Mutating a nanobody against a Halobacteriales DUF7347 protein

The target was a DUF7347 domain-containing protein from Halobacteriales, or possibly one domain of it: MTASQRHASRPPDSPATQATLGSLLADETRIRILRALYAVQSEETDCDGLPFSTLRRRADVTDSGRFNYHLNQLSGELVTKRDGRYVLTPTGQRLVRALDGSDDQPEDGVAGS

The starting nanobody, numbered sequentially along its chain, was: QVQLQESGGGLVQAGGSLRVSCAASGRTSSIRVEAWFRQAPGKEREFLAAMLRGDFAVYGDSVRGRFTISRDYAKNSVDLQLDGLRPEDTAVYYCAAVTRVRGTLGAEGFSYWGQGTQVTVSS

This is the structural model for those sequences.
């Protein structure tokens, strides 16, 4: 642990624990990060995920240290890093879809109304 | 617009089980998240579990492995199965709902609340 003791009091995240997901969602900054990553994926682009500084700005976090803290809390279960970019894991995608996904109301089915 | 009613509380011996149910009425199709909280005397409301759309369940730290949230489509309810109950689980159990998740799933993020159902666990 390079930053020594930052998370010494929390249980290790192995195996995955359901309680960890609940506490992660109790923070607005972490939800903003998840939503920012989800938005990129849903925009039919060639880019998987976002680099650190772009993700920080889209999550509206000024302080890089605070941002990195929240990002590390999400890493593993909900967010991973691939080729220098942060992406949602399959679990992360499903979670954001469950939170914010398409309204079950079929607004698109009422054209021109 | 949304009304919530809890049921299934009562007195149970330590080690026992109860199922609490949350029936929703009104504009229920607009509900995005349904959750269970509890509040013991002198304590803050504590997040227990939430059911998101697509039957995605999330749990709080204190109840991992003992409580299970589920959706009962026939009763149009969200239930919490309480297993391995201990005296410290004695509390009023509340159902809550929100139609749009703005910031967090802490208690302050929920707009609709039931009246609560008492669960008492005796030793």
């Amino acid at each position: 642990m390079t930053a020594s003791q930052r998370h010494a009091s929390r249980p290790p995240d192995s195996p995955a624990t359901q309680a960890t997901l609940g506490s992660l969602l109790a923070d607005e900054t972490r939800i903003r990060i998840l939503r920012a990553l989800y938005a990129v994926q849903s925009e039919e682009t060639d880019c998987d995920g976002l680099p650190f500084s772009t993700l920080r700005r889209r999550a509206d976090v000024t302080d890089s240290g605070r941002f990195n803290y929240h990002l590390n809390q999400l890493s593993g279960e909900l967010v991973t890093k691939r080729d220098g970019r942060y992406v949602l894991t399959p679990t992360g995608q499903r979670l954001v879809r469950a939170l914010d996904g398409s309204d079950d109301q079929p607004e698109d089915g009422v054209a021109g109304s | 617009q949304v009304q919530l009613q809890e049921s299934g509380g009562g007195l149970v011996q330590a080690g026992g089980s109860l199922r609490v149910s949350c029936a929703a009425s009104g504009r229920t199709s607009s509900i995005r998240v349904e959750a269970w909280f509890r509040q013991a005397p002198g304590k803050e409301r504590e997040f227990l579990a939430a059911m998101l759309r697509g039957d995605f369940a999330v749990y709080g730290d204190s109840v991992r492995g003992r409580f299970t949230i589920s959706r009962d489509y026939a009763k149009n309810s969200v239930d919490l199965q309480l297993d391995g109950l201990r005296p410290e689980d004695t509390a009023v159990y509340y159902c809550a709902a929100v139609t749009r998740v703005r910031g967090t799933l802490g208690a302050e993020g929920f707009s609709y609340w039931g009246q609560g159902t008492q669960v008492t666990v005796s030793s």

Nothing here was measured in a laboratory; all structures and all effects on binding were predicted by a model.

The first variant, R32M in CDR1, was predicted to bind far more weakly than the starting design, which served as the template, the best design so far. The binder's Arg32 had rested against the target's Leu99 and made a hydrogen bond to the backbone of Gly101, in the loop just past that helix. With methionine, the model could not place the nanobody reliably. Methionine keeps a long, flexible chain but has no side-chain hydrogen-bond donor, so the loss of arginine's charged tip was a plausible cause.

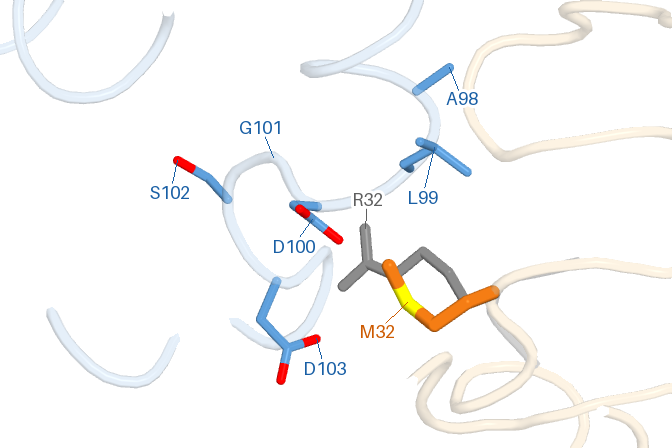
R32M near target Leu99 and Gly101, with the variant laid onto the earlier pose, the old side chain in gray, the new one in orange and target residues in blue. These views use one predicted model apiece and draw its polar contacts as dashes; the description keeps to bonds found in a majority of the models.

G103I, in CDR3, was predicted to diminish binding. The binder's Gly103 had only brushed the target's Asp27, Glu28 and Ile31. Isoleucine grazed Ile31 and Arg35 without settling against either, and binder Arg32 lost its contact with target Leu99. A branched hydrocarbon seemed to offer little beside this partly acidic surface, and the template was kept.

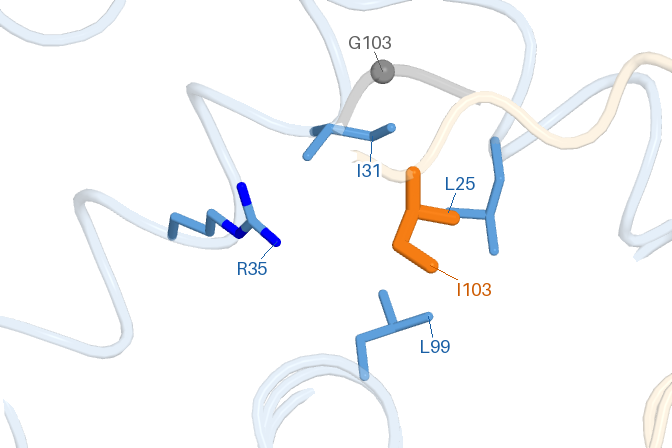
G103I near target Ile31 and Arg35, with the old binder laid onto the new pose.

The CDR2 pair L52D+Y59F was much less likely to bind, by the model, and yielded no dependable structure for the complex. In the template, binder Leu52 lay against the target's Ala98 and Leu99, while binder Tyr59 shared a backbone hydrogen bond with target Gln18. Aspartate put a charge against a nonpolar patch, which is usually costly, whereas phenylalanine could in principle have kept a bond made through the backbone. That made L52D the likelier cause, but neither mutation was tried alone.

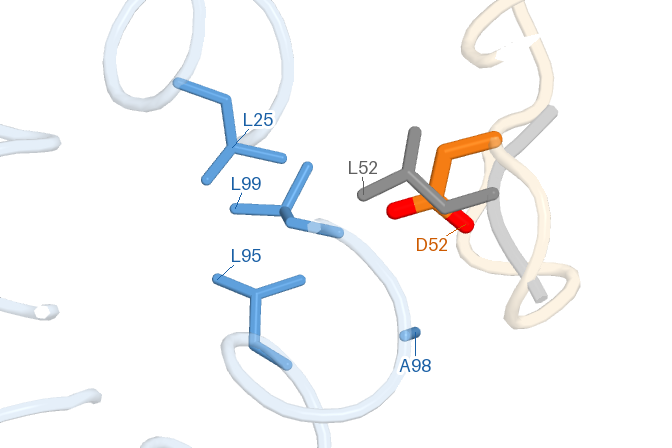
L52D beside target Leu25, Leu95, Ala98 and Leu99.

With L105F in CDR3, the nanobody was predicted to bind worse. Binder Leu105 had engaged target Leu25 through both its side chain and a hydrogen bond between the backbones. Phenylalanine still touched Leu25 and also reached target Leu99, but the hydrogen bond disappeared. So did the bond from binder Arg102 to target Arg35 and the contact of binder Arg32 with Leu99. The ring suited the nonpolar surroundings, yet its bulk may have pushed the loop out of position for backbone bonding.

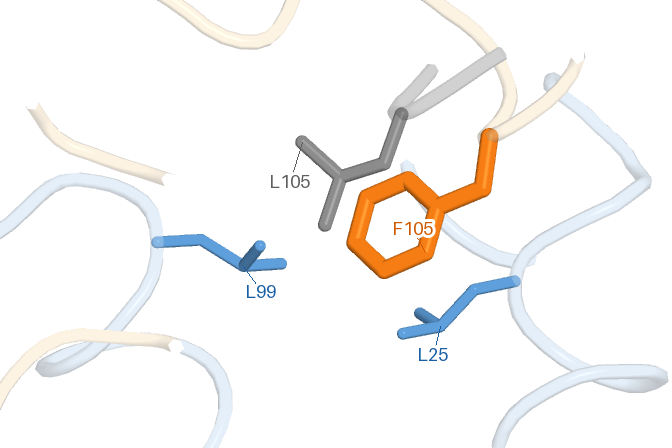
L105F beside target Leu25 and Leu99.

D55V, in CDR2, proved far inferior by the score. The binder's Asp55 had made only glancing contact with the target's Arg94, yet with valine in its place the model found no convincing way to dock the nanobody. So light a contact did not explain so large an effect. Aspartate may have supplied a longer-range attraction to the arginine, or helped shape the turn it shared with binder Gly54.

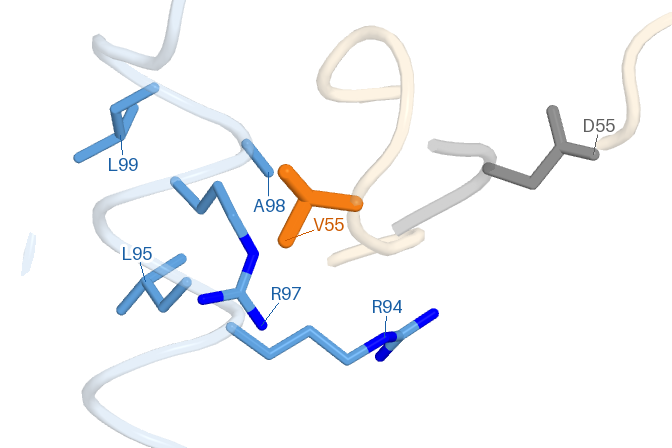
D55V near target Arg94, Arg97 and Ala98, with the variant laid onto the earlier pose.

D55Y, at the same position, was predicted to diminish binding sharply. Tyrosine can lie against an arginine and form hydrogen bonds, but here the light contact with target Arg94 gave way to an uncertain placement of the whole binder. A small aliphatic residue and a large aromatic one had now fared alike, suggesting that something particular to aspartate, such as its charge or its ease in tight turns, mattered.

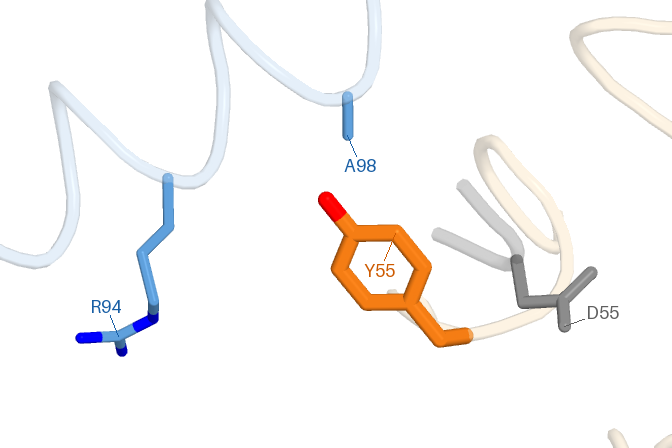
D55Y beside target Arg94 and Ala98.

The CDR2 variant F56I was predicted to bind much more weakly. Binder Phe56 had nestled among the target's Leu21, Arg94, Leu95 and Ala98, spanning two helices. Isoleucine left the model without a trustworthy arrangement of the two proteins. Being hydrophobic was apparently not enough: isoleucine is shorter and branches next to the backbone, so it may have lacked the reach or shape for this site.

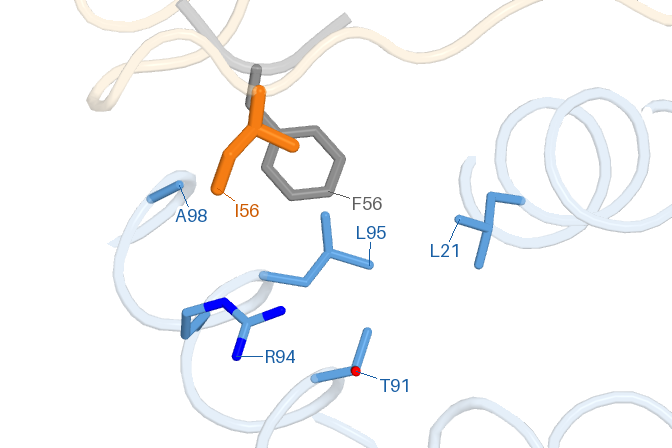
F56I among target Leu21, Thr91, Arg94, Leu95 and Ala98.

T104L, in CDR3, was less likely to bind, by the model. Binder Thr104 had skimmed the target's Leu25 to Glu28 stretch and Ile31. Leucine pressed more firmly on Asp27 and Glu28, but the nanobody shifted, and binder Leu105 lost its backbone hydrogen bond with target Leu25. The larger, nonpolar side chain was probably a poor match for these acidic residues and crowded the loop.

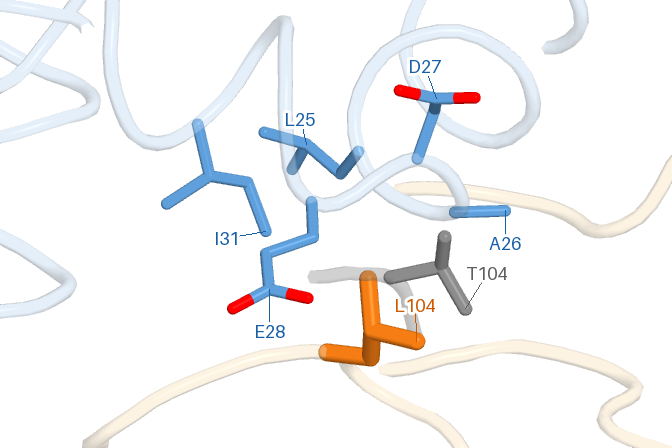
T104L beside target Ala26, Asp27, Glu28 and Ile31.

R32S was predicted to bind worse than the template, which was still the starting design. Serine is too short to reproduce arginine's contact with target Leu99 and its hydrogen bond to the Gly101 backbone, and no well-defined complex emerged. The drop was smaller than with methionine, for reasons the contacts did not reveal. Together, the two variants suggested that this CDR1 position needed both length and a polar tip.

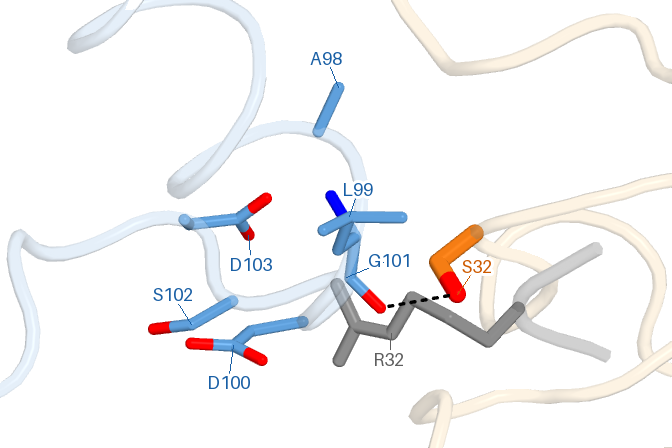
R32S near target Leu99, Asp100 and Gly101.

The CDR3 pair G106A+G109N was predicted to boost binding and became the new template. Binder Gly106 had just brushed target Ala26, Gly109 had no consistent partner, and neither new residue held a lasting contact with the target. Elsewhere, binder Thr104 settled against target Ile31, while binder Val58 left target Gly22 and binder Leu105 lost both its packing and its hydrogen bond with target Leu25. These changes did not account for the gain. Replacing glycines can limit a loop's flexibility and so lower the cost of binding, but that was only a possibility, and neither mutation could be credited alone.

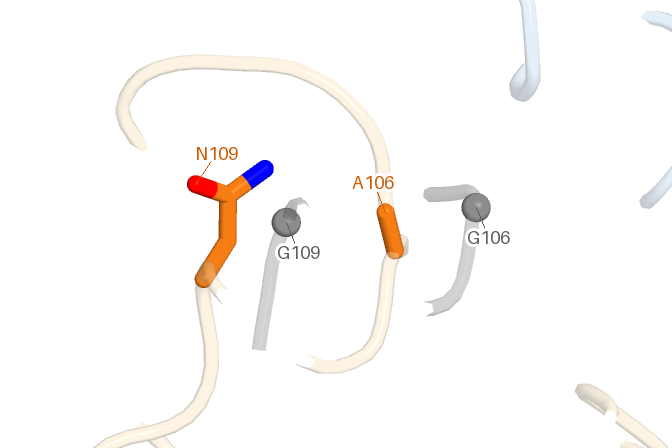
G106A+G109N, with no target residue close enough to be drawn.

On this new template, T104W was inferior by the score. Binder Thr104 now lay against the target's Ala26, Asp27, Glu28 and Ile31. Tryptophan kept the first three but lost Ile31, and the nanobody moved on the target. Binder Leu105 regained its packing and backbone bond with target Leu25, yet that did not compensate. As with leucine, the side chain seemed too large for the space.

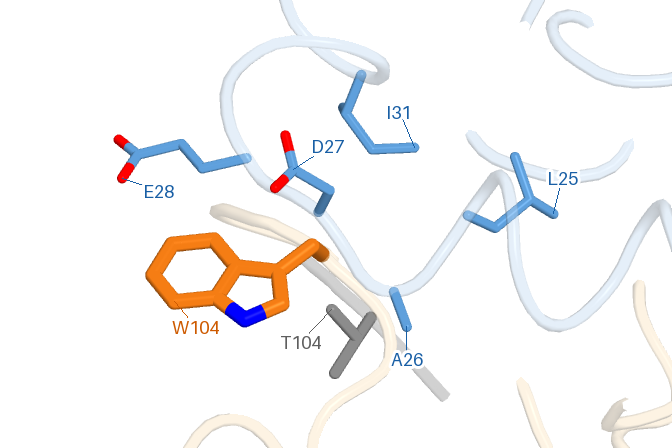
T104W beside target Ala26, Asp27, Glu28 and Ile31.

T99R, also in CDR3, was predicted to bind more weakly. Binder Thr99 had no regular contact with the target, and arginine only grazed Gln105 in the target's acidic tail. The nanobody repositioned, bringing binder Arg53 against target Ala98 and binder Leu105 against target Leu25, but taking binder Thr104 off target Ile31. The added positive charge found no firm partner, and the long side chain may have disturbed the loop.

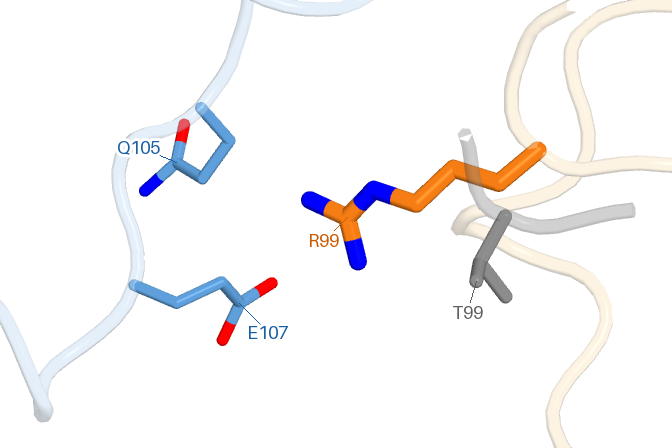
T99R near target Gln105 and Glu107.

L52G+R102S, spanning CDR2 and CDR3, was predicted to bind far worse, and the model could not settle on a position for the nanobody. Glycine removed the side chain with which binder Leu52 had covered target Ala98 and Leu99. Binder Arg102 had bonded to target Arg35 through its backbone, which serine could in principle still do. The result fitted a need for nonpolar bulk at binder position 52, though it could not separate the two mutations.

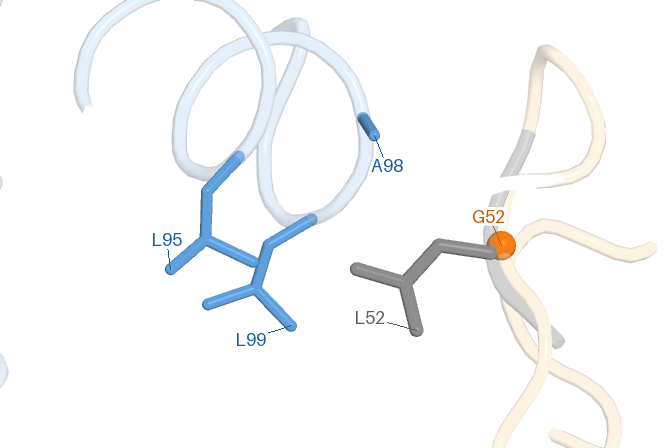
L52G near target Leu95, Ala98 and Leu99, with the variant laid onto the earlier pose.

The T104S variant was predicted to bind more tightly, and it took over as the template. Serine gave up threonine's contacts with target Glu28 and Ile31, stayed against Ala26 and Asp27, and added a hydrogen bond to the Ala26 backbone. The nanobody shifted, so that binder Phe47 in the framework and Val58 in CDR2 met target Gly22, and binder Arg32 showed its hydrogen bond to target Gly101 again. Dropping a methyl group while keeping the hydroxyl apparently let the loop sit more comfortably, in keeping with the results for larger residues here.

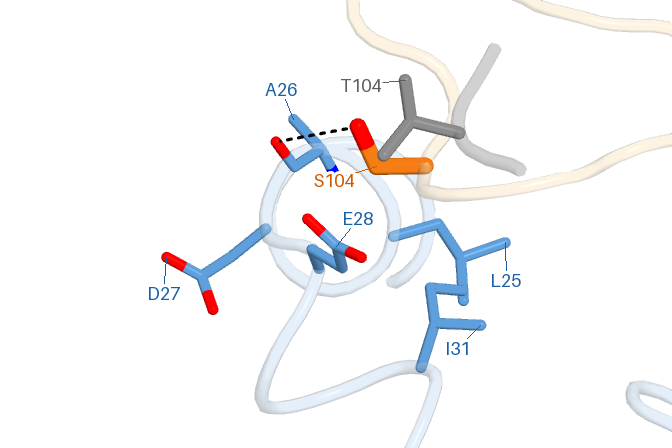
T104S beside target Ala26, Asp27, Glu28 and Ile31.

G103K was superior by the score and was carried forward into the template. Where binder Gly103 had lightly touched target Glu28 and Ile31, lysine lay along Glu28, and binder Leu105 gained contact with target Leu99. A positive side chain suits an acidic neighbor, so electrostatic attraction was a reasonable explanation, although no salt bridge was identified. Isoleucine, tried here on an earlier template, had added bulk without that charge or flexibility.

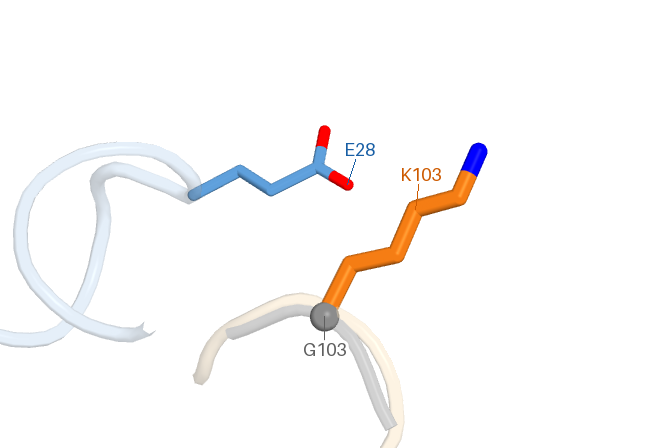
G103K beside target Glu28.

A57I, in CDR2, left predicted binding about the same, so the template stayed. Binder Ala57 had been in faint contact with target Gln18, and isoleucine was in equally faint contact with target Leu21. Binder Val58 lost its hold on target Gly22, as did binder Leu105 on target Leu99, without an evident cost. The position seemed to lie at the margin of the interface, where extra nonpolar surface gained little.

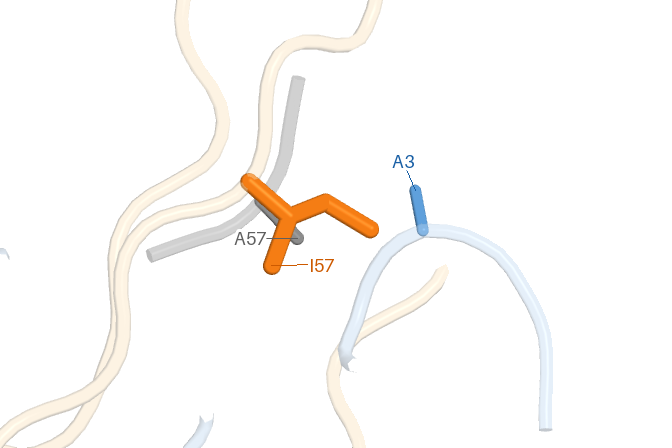
A57I near target Ala3, with the old binder laid onto the new pose.

F56M was about as likely to bind as the template, by the model, and was not adopted. Methionine preserved phenylalanine's contacts with target Arg94 and Leu95 but not those with Leu21 and Ala98, and binder Leu105 came away from target Leu99. An aromatic ring thus appeared dispensable. A long, unbranched side chain may have reached where isoleucine could not, although isoleucine had been tested on the starting design, which may have been less forgiving.

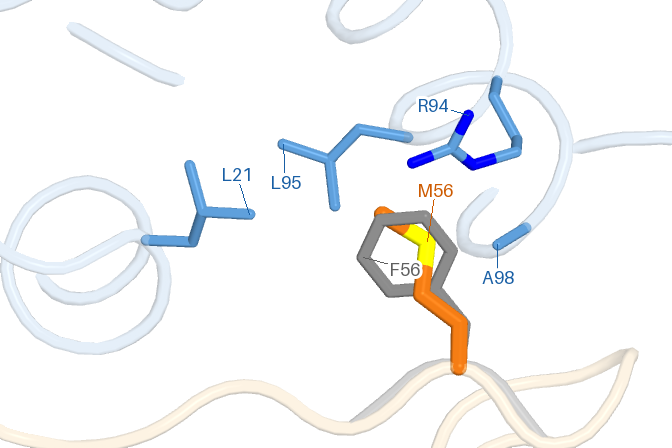
F56M among target Leu21, Arg94, Leu95 and Ala98, with the old binder laid onto the new pose.

The CDR2 mutation R53K was predicted to bind no better and no worse, leaving the template unchanged. Like the binder's arginine before it, lysine only skirted the target's Ala98 and Asp103. Exchanging one long, positive side chain for another at a loosely engaged position preserved the chemistry, which probably explained the neutral result.

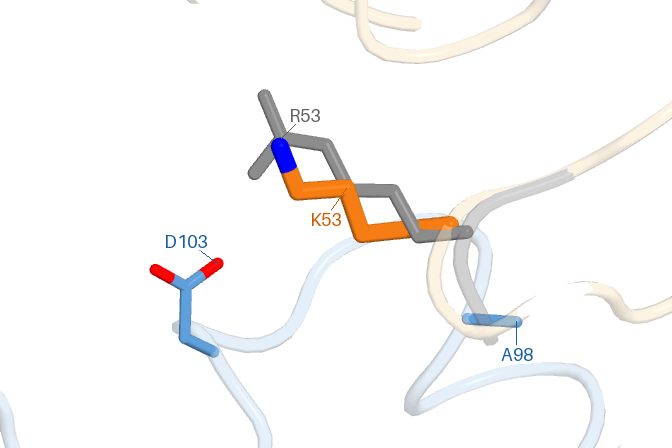
R53K near target Ala98 and Asp103.

S104Q was predicted to diminish binding. Glutamine touched target Ala26 and Asp27, as serine had, and extended to Glu28, but it lost the hydrogen bond to the Ala26 backbone. Binder Leu105 also parted from target Leu99. Polarity alone was evidently insufficient, and the position seemed to call for a hydrogen-bonding group held close to the binder's own backbone.

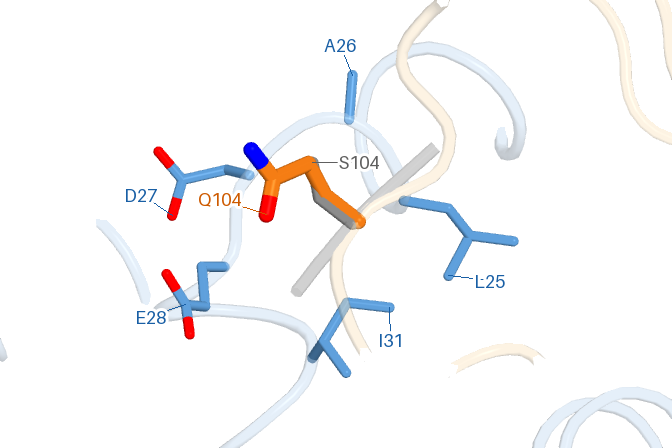
S104Q beside target Ala26, Asp27 and Glu28.

The best design overall carried G103K+T104S+G106A+G109N, all in CDR3. It was predicted to bind far better than the starting nanobody, and the model was confident of its interface.

Its sequence was: QVQLQESGGGLVQAGGSLRVSCAASGRTSSIRVEAWFRQAPGKEREFLAAMLRGDFAVYGDSVRGRFTISRDYAKNSVDLQLDGLRPEDTAVYYCAAVTRVRKSLAAENFSYWGQGTQVTVSS

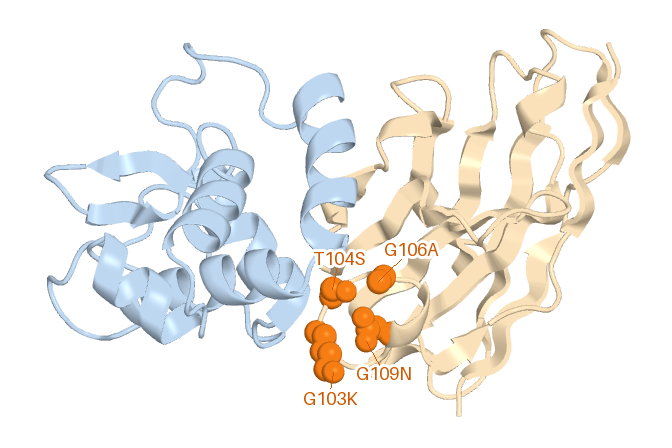
The whole final complex, with the target in pale blue, the binder in pale orange and the side chains that differ from the start as orange spheres.

Against this target, the predictions favored nonpolar side chains over the helical surface formed by its Leu21, Leu25, Leu95, Ala98 and Leu99. The binder's Leu52, Phe56, Val58 and Leu105 covered that surface in the final model, with methionine tolerated at position 56. Hydrogen bonds surrounded this core. Binder Arg32 reached the backbone of target Gly101, binder Tyr59 and Asp61 bonded to target Gly22 and Ser23, the backbones of binder Val101 and Arg102 held target Arg35, and the backbone of binder Leu105 paired with that of target Leu25. Along the target's Ala26 to Glu28, the predictions preferred a small hydroxyl side chain at binder position 104 and a flexible, positive one at 103. They also favored keeping binder Asp55 despite its light contact, and replacing the glycines at 106 and 109 with alanine and asparagine as a pair.

The predictions argued against replacing binder Arg32 with methionine or serine, putting isoleucine at 56 or 103, adding arginine at 99, or enlarging 104 or 105. Charging or removing the side chain at 52 also looked risky, though both were tried only alongside other mutations. Around this CDR3, the model rewarded side chains matched in size and charge to the target over those that simply touched more of it.